# Designing a minibinder against the helical face of FliJ

A long helical surface poses an awkward chemical problem: its greasy side chains lie among acids and bases, so a binder has to cover the former without stranding the latter. The target here was such a surface on the flagellar protein FliJ from Rhodospirillales, and the binder was a 70-residue minibinder with two helices. All structures and binding outcomes below were predicted by computer, and none was measured in an assay.

Target sequence: MKTPIDSIVRVHSWKLDEAQQKLADLESLAIKLEQDIEKLDAEVLKEQDFAAQHPDMAQTYPAYAEAARERRKRLETSIEEVMTLKAIAQQELHEIYQDLKKYEEAQANDIKRQKDVLKKKEQAAFDEMGMQQYRRRKASENN

Starting binder: MSRDELADALDELIEIFGEREEKMRETLRAVKKSGNPELRRILEADFRRFLVVADNLIEELMEELEDDEE

Folding the sequences together gives this model.
């Protein structure tokens, strides 16, 4: 037995799955970006040590360091973008949970209402059946 | 299933689609602004998943209308 409230509950379940996947993807990217910064910082230290140990080959380090700083700034900007989108996705997920809870309660109330209506119809049919049997017996006795 | 209950469900589904339109425009702005290719891919996937949800919504609405006509 399918009702419009059942469709709304299903739609919000689909929205929940969508929001959970988006949040998981953003969380994974945030972790990767933080690891990329750690790797970059370690690389910079290695290049600095290499340049210090090889003065005749150290002329490339300033250009490398400048490029590394620019790359680090881009990673930091990406992390800020991801964190902003992650916060929005978390709020959206929260709102979807609240809506789903509301519609699941409405669905449960609708099921209870349908059961109550059915019980009343069954009782009325039972009472009418008894009245018909009484009238039939009475008519048969008069014949 | 009353006509009022069906109308309310249709209004709710239309509001979901309208709300998502604004988020799709924000998604497009974020894709254009982002220099990170993985973030761009995530935002595109979010957009494509919404299209699947919208298609499922249309199918549900058409089934409800067919059942109501009988």
């Amino acid at each position: 037995m399918k009702t419009p409230i059942d469709s709304i509950v299903r739609v919000h379940s689909w929205k929940l799955d969508e929001a959970q996947q988006k949040l998981a993807d953003l969380e994974s990217l945030a972790i990767k970006l933080e690891q990329d910064i750690e790797k970059l910082d370690a690389e910079v230290l290695k290049e600095q040590d290499f340049a210090a140990q090889h003065p005749d080959m150290a002329q490339t380090y300033p250009a490398y360091a400048e490029a590394a700083r620019e790359r680090r700034k881009r990673l930091e900007t990406s992390i800020e973008e991801v964190m902003t989108l992650k916060a929005i996705a978390q709020q959206e997920l929260h709102e979807i949970y609240q809506d789903l809870k509301k519609y699941e309660e409405a669905q449960a109330n609708d099921i209870k209402r349908q059961k109550d209506v059915l019980k009343k119809k069954e009782q009325a049919a039972f009472d009418e059946m008894g009245m018909q049997q009484y009238r039939r017996r009475k008519a048969s006795e008069n014949n | 299933m009353s006509r009022d209950e069906l109308a309310d469900a249709l209004d709710e589904l239309i509001e979901i689609f309208g709300e998502r339109e604004e988020k799709m425009r924000e998604t497009l702005r974020a894709v254009k602004k982002s220099g990170n290719p993985e973030l761009r891919r995530i935002l595109e996937a979010d957009f494509r998943r919404f299209l699947v949800v919208a298609d499922n919504l249309i199918e549900e609405l058409m089934e409800e209308l067919e059942d109501d006509e009988e």

Each candidate was built on the best design so far and compared with it. Mutations always refer to the binder.

## Helix 2 and the charges around it

The first candidate was I16T+E38R. Binder I16 had packed against target K15, while E38 had rested on target L29 and formed a salt bridge with K32. Predicted affinity went down, and the starting design stayed. No reliable complex emerged. An arginine facing a lysine could have been repulsive, but the smaller, more polar T16 may also have contributed.

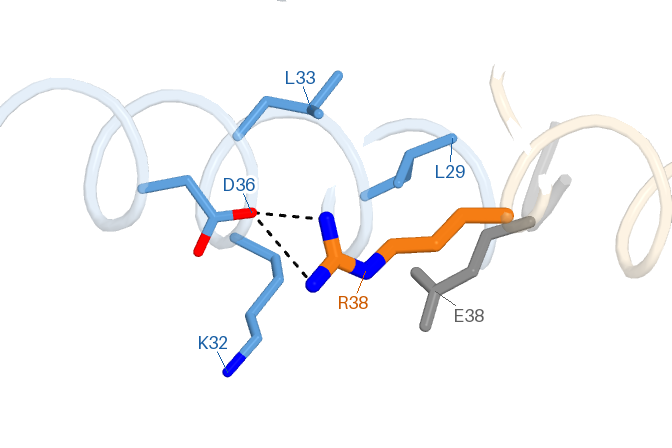
E38R near target L29, K32, L33 and D36, with the old side chain gray, the new one orange and target residues blue. These views use one predicted model apiece and draw its polar contacts as dashes; a bond that most other predictions lack is treated as absent in the text.

L39F changed a leucine that lay against target L29, V82 and L85. It was predicted to bind about equally well and was not kept. The ring retained those partners and reached target S78 and E81, while binder I42 lost touch with L29. The patch apparently had room for more bulk without rewarding it.

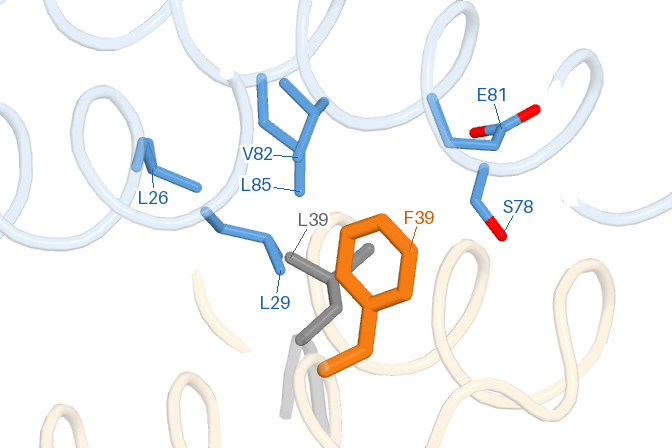
L39F among target L26, L29, S78, E81, V82 and L85.

D46N altered an aspartate that paired with target K22 but also sat near the acidic E18. It was unfavorable for predicted binding and was dropped. The binder's placement became uncertain. Asparagine is nearly the same shape but neutral, which suggested that attraction to K22 outweighed repulsion from E18.

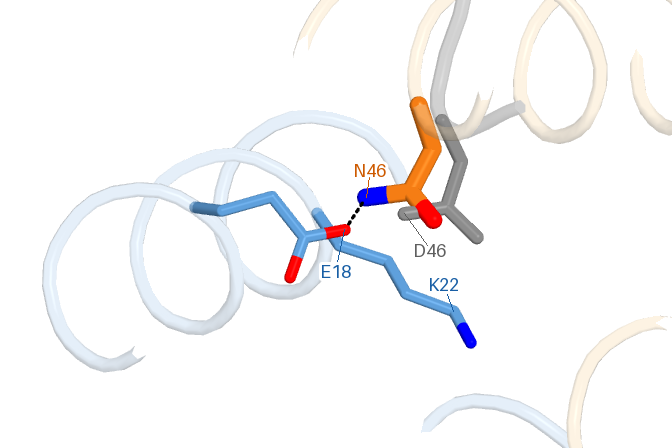
D46N beside target E18 and K22.

E38Y returned to the glutamate on target L29 and K32. In the model it disfavored binding, so it too was discarded. There was no dependable pose to inspect, but this single mutation suggested that a ring could not substitute for the acid next to K32.

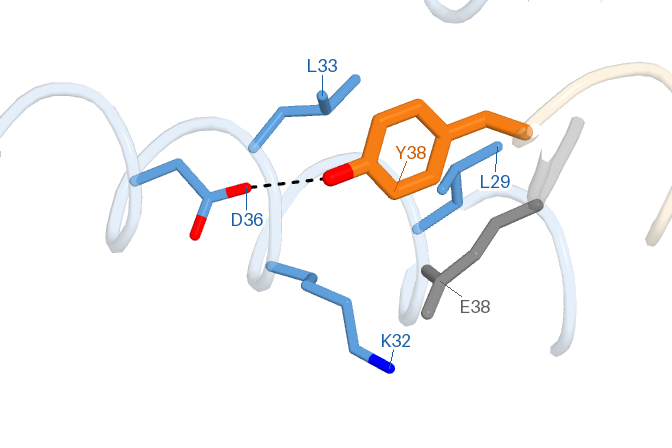
E38Y with target L29, K32, L33 and D36.

## Helix 1 and the middle of the site

Next came E12A+R20Q+L43N. Binder E12 had touched target I8 and hydrogen-bonded to Y103, R20 had been close to the like-charged K22, and L43 had packed on L85. This candidate was a weaker predicted binder and was set aside. It could not be placed with confidence. Lost hydrophobic packing or the missing hydrogen bond were plausible causes, though the mutations could not be separated.

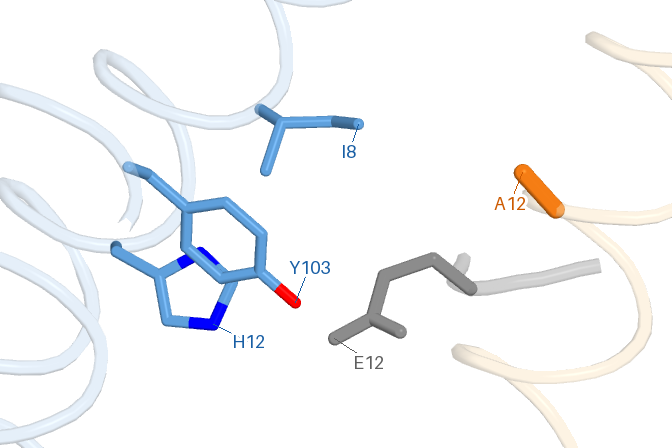
E12A near target I8, H12 and Y103.

A9T enlarged an alanine that touched target P4. Predicted affinity rose, making this the best design so far. Threonine kept P4 and added target I8, while binder I16 picked up V11 and H12. The branched side chain probably filled a little spare space.

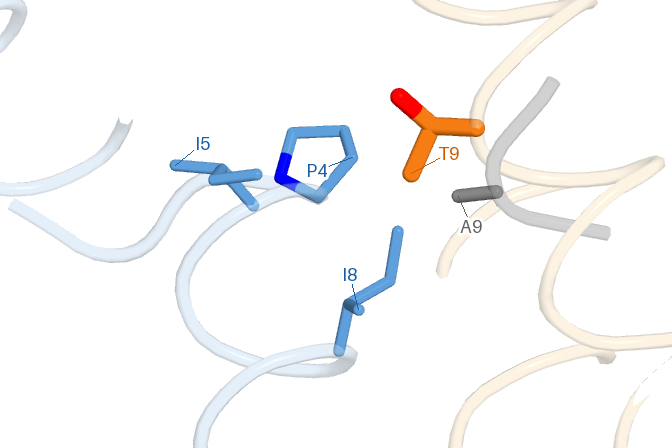
A9T beside target P4, I5 and I8.

R20L+E38F+D46Q replaced residues that by then formed salt bridges with target E18, K32 and K22, respectively. It was predicted to bind far worse, and the A9T design stood. No credible arrangement was found. Removing these charge pairs together was the likely cause, consistent with the earlier single mutations at 38 and 46.

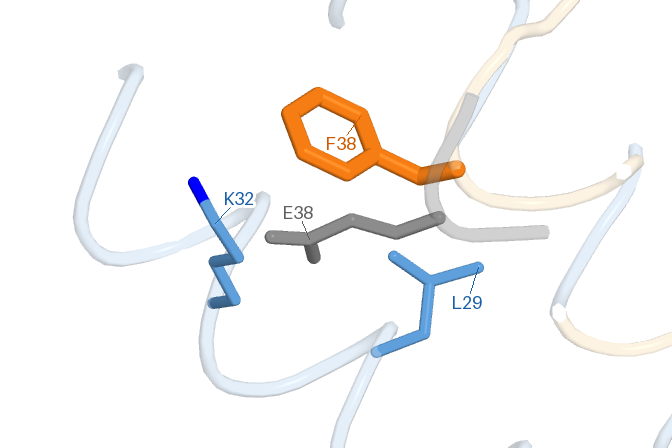
E38F next to target L29 and K32.

## Around the target's tryptophan

V53G removed a side chain that packed against target W14. It was favorable for predicted binding and was carried forward. Glycine hardly contacted W14, and the binder shifted: T9 left target P4 for S7, and E12 traded its hydrogen bond to target Y103 for one to H12. Glycine usually destabilizes helices, but here the extra room may have allowed a better seating.

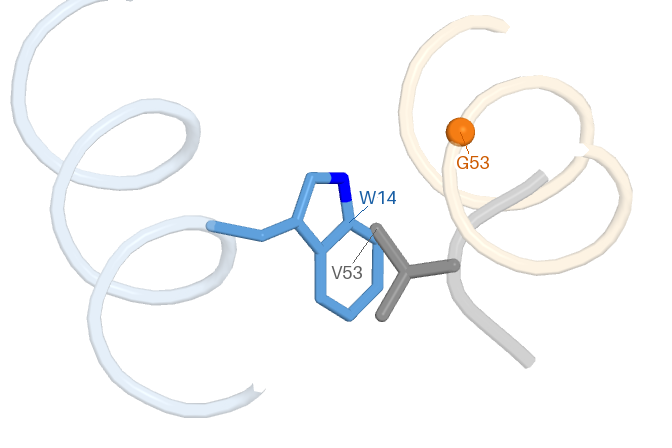
V53G opposite target W14.

L13H changed a leucine lying on target V11 and W14. It strongly disfavored binding in the model and was rejected. Histidine retained V11 and hydrogen-bonded to target S7 but lost W14, and in the shifted pose binder L39 came off target L85. A polar contact seemed a poor exchange for hydrophobic packing here.

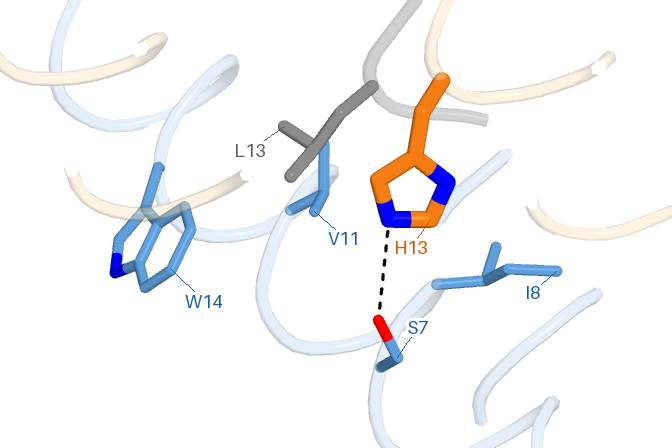
L13H among target S7, I8, V11 and W14.

## Along the length of helix 2

I42D replaced an isoleucine that covered target D25 and L29. The result was a much weaker predicted binder and was not retained. Aspartate only grazed those residues, and binder E38 and D46 ended up near the target acids D36 and D25, respectively. Lost packing and crowded negative charge probably both hurt.

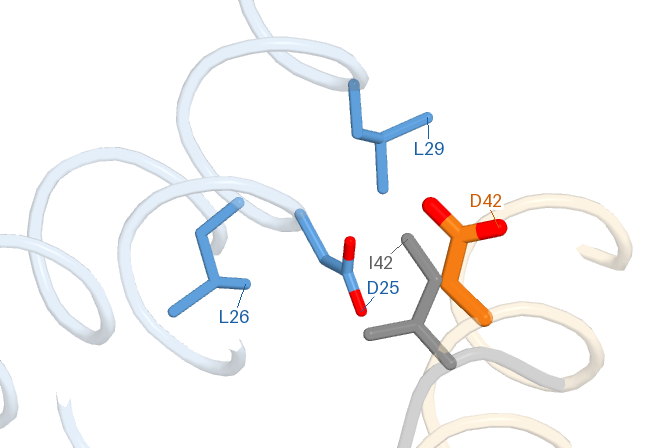
I42D facing target D25, L26 and L29.

In L57H+E64K, the leucine had packed on target R10, V11 and W14, and the glutamate had paired with R10. Predicted affinity improved, and both mutations were kept. H57 touched just V11, and K64 brushed S7. Those thinner contacts did not explain the gain. The binder also moved, bringing I42 onto target L26 and restoring the D46 salt bridge to K22, which may have mattered more. Neither mutation could be credited alone.

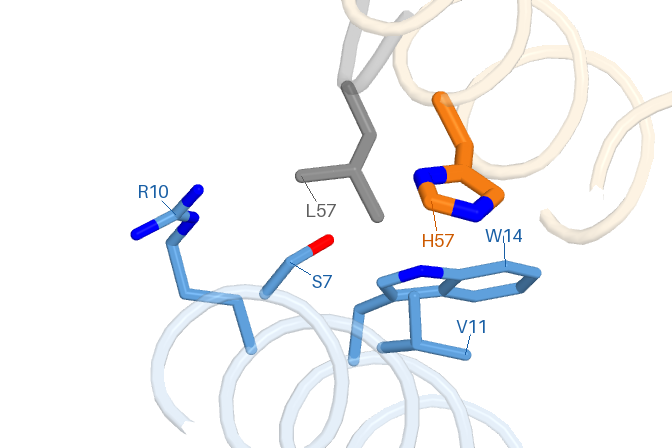
L57H with target S7, R10, V11 and W14.

L61N changed a leucine with no persistent target contact. It was predicted to bind worse and was dropped. Asparagine made no lasting contact either, so the interface offered no explanation, although it may have weakened the binder's own helix.

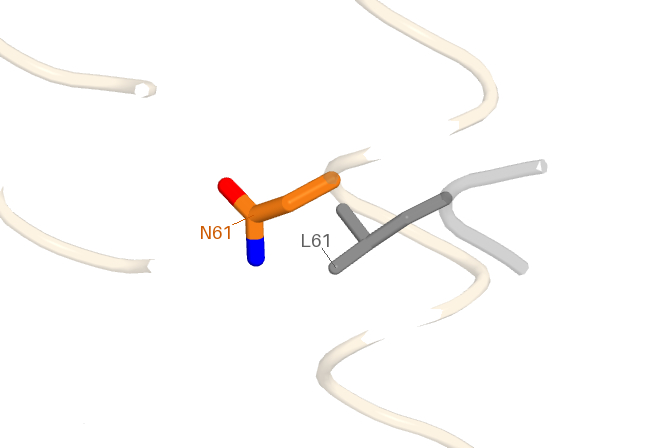
L61N, with no target residue close enough to draw.

L39Y+K64A altered the leucine on target L29, V82 and L85 and the lysine skimming S7. The pair was very unfavorable for predicted binding and was discarded. The complex became too uncertain to read. Since phenylalanine had been tolerated at 39 in the starting design, burying tyrosine's hydroxyl was one suspect, but K64A could not be excluded.

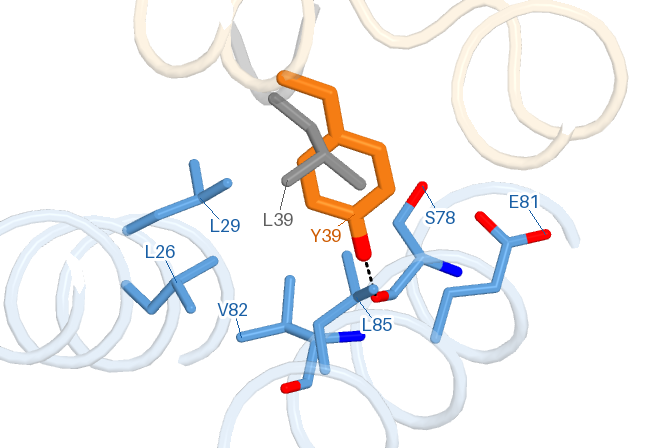
L39Y among target L26, L29, S78, E81, V82 and L85.

## The edges and center of the interface

E12R+S34E changed residues that only lightly touched target I8 and E81, respectively. Its modelled influence on binding was roughly neutral, and it was not adopted. The pose shifted, with R12 grazing target I8 and Y103 and E34 making no stable contact. Both positions seemed peripheral in this design.

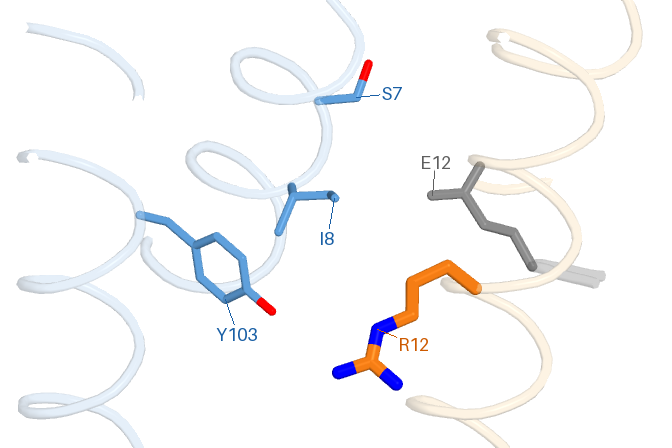
E12R near target S7, I8 and Y103.

E26G removed a side chain with no regular partner on the target. This was predicted to be an about equally effective binder, so the best design so far was unchanged. Glycine also stayed clear of the target. As the pose moved, binder L13 gained target V11 and E19 lost its salt bridge to K15, changes that may have offset each other.

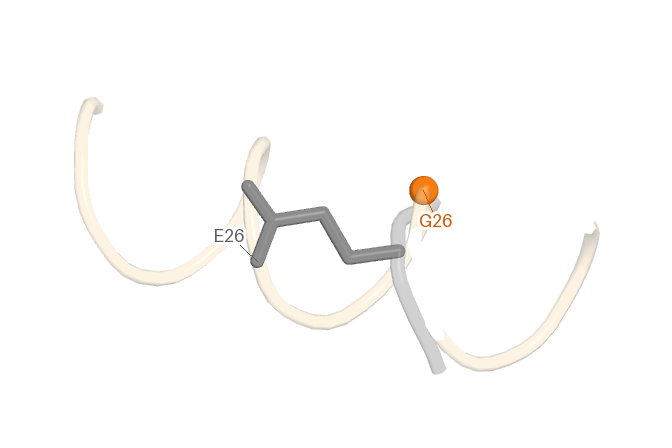
E26G, with no target residue within drawing range.

In F17L+E38D+D46F, binder F17 had lacked a consistent target contact, E38 had engaged target L29 and K32, and D46 had paired with K22. Predicted affinity fell, and the candidate was left behind. L17 remained out of contact, D38 preserved both partners, and F46 lay against target E18 and K22 without a salt bridge. That lost pairing fitted the D46N result, though the other mutations may have shared the blame.

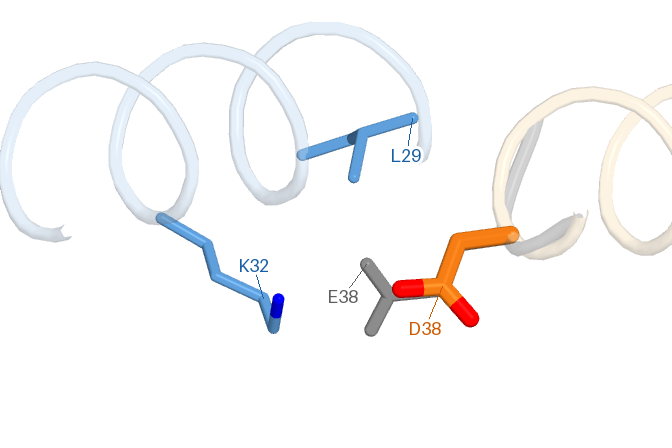
E38D beside target L29 and K32.

T27Q+L43Y+N56R changed the leucine on target L85 and two residues without sustained target contacts. It was predicted to bind better and was kept. In a shifted pose, Q27 hydrogen-bonded to target K22 and E92, Y43 spanned K22 and L85, and R56 just reached W14. Glutamine can both accept and donate hydrogen bonds, which suits a spot between a base and an acid, while tyrosine offers a broad packing surface. Either could have helped, but no mutation was tested alone.

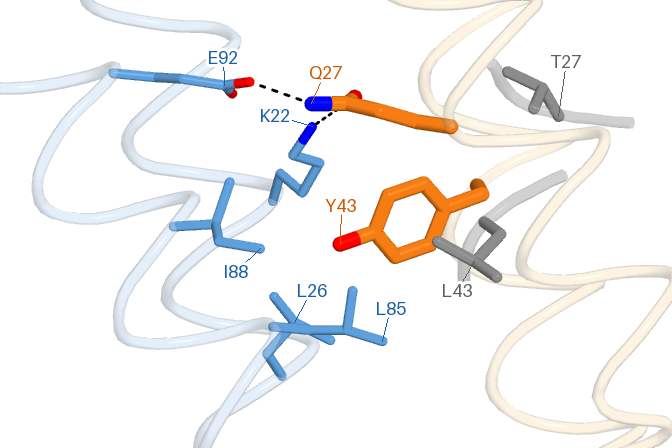
L43Y and T27Q with target K22, L26, L85, I88 and E92.

## What the target wants from a binder

The best design overall carried A9T+T27Q+L43Y+V53G+N56R+L57H+E64K. It was predicted to bind far better than the start, with a confidently modelled interface.

Final binder: MSRDELADTLDELIEIFGEREEKMREQLRAVKKSGNPELRRIYEADFRRFLVGADRHIEELMEKLEDDEE

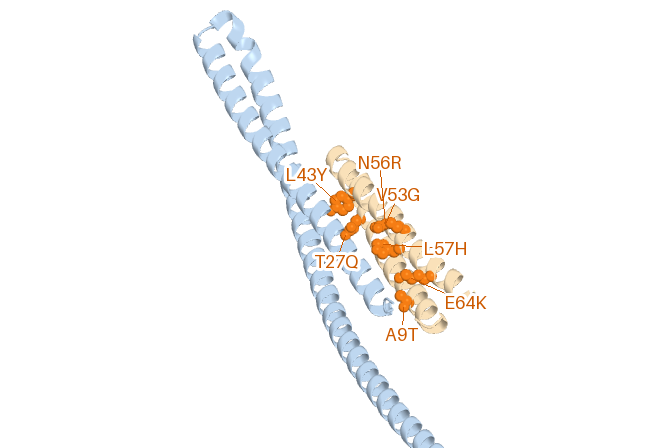
The final complex, with the target pale blue, the binder pale orange and side chains that differ from the start as orange spheres.

The predictions favored hydrophobic binder residues at 13, against target I8 and V11, and at 39 and 42, over the patch formed by L26, L29, V82 and L85. Threonine at 9 and glycine at 53, opposite target W14, each helped individually. Q27 and Y43 around target K22, and H57 near V11 and W14, were supported only as parts of combinations.

They also favored acids at binder 46, paired with target K22, and at 38, although the latter's salt bridge to K32 was absent from the final model. The changes to avoid were neutralizing either acid, putting histidine at 13 or aspartate at 42, and replacing L61 with asparagine even though it lay off the interface.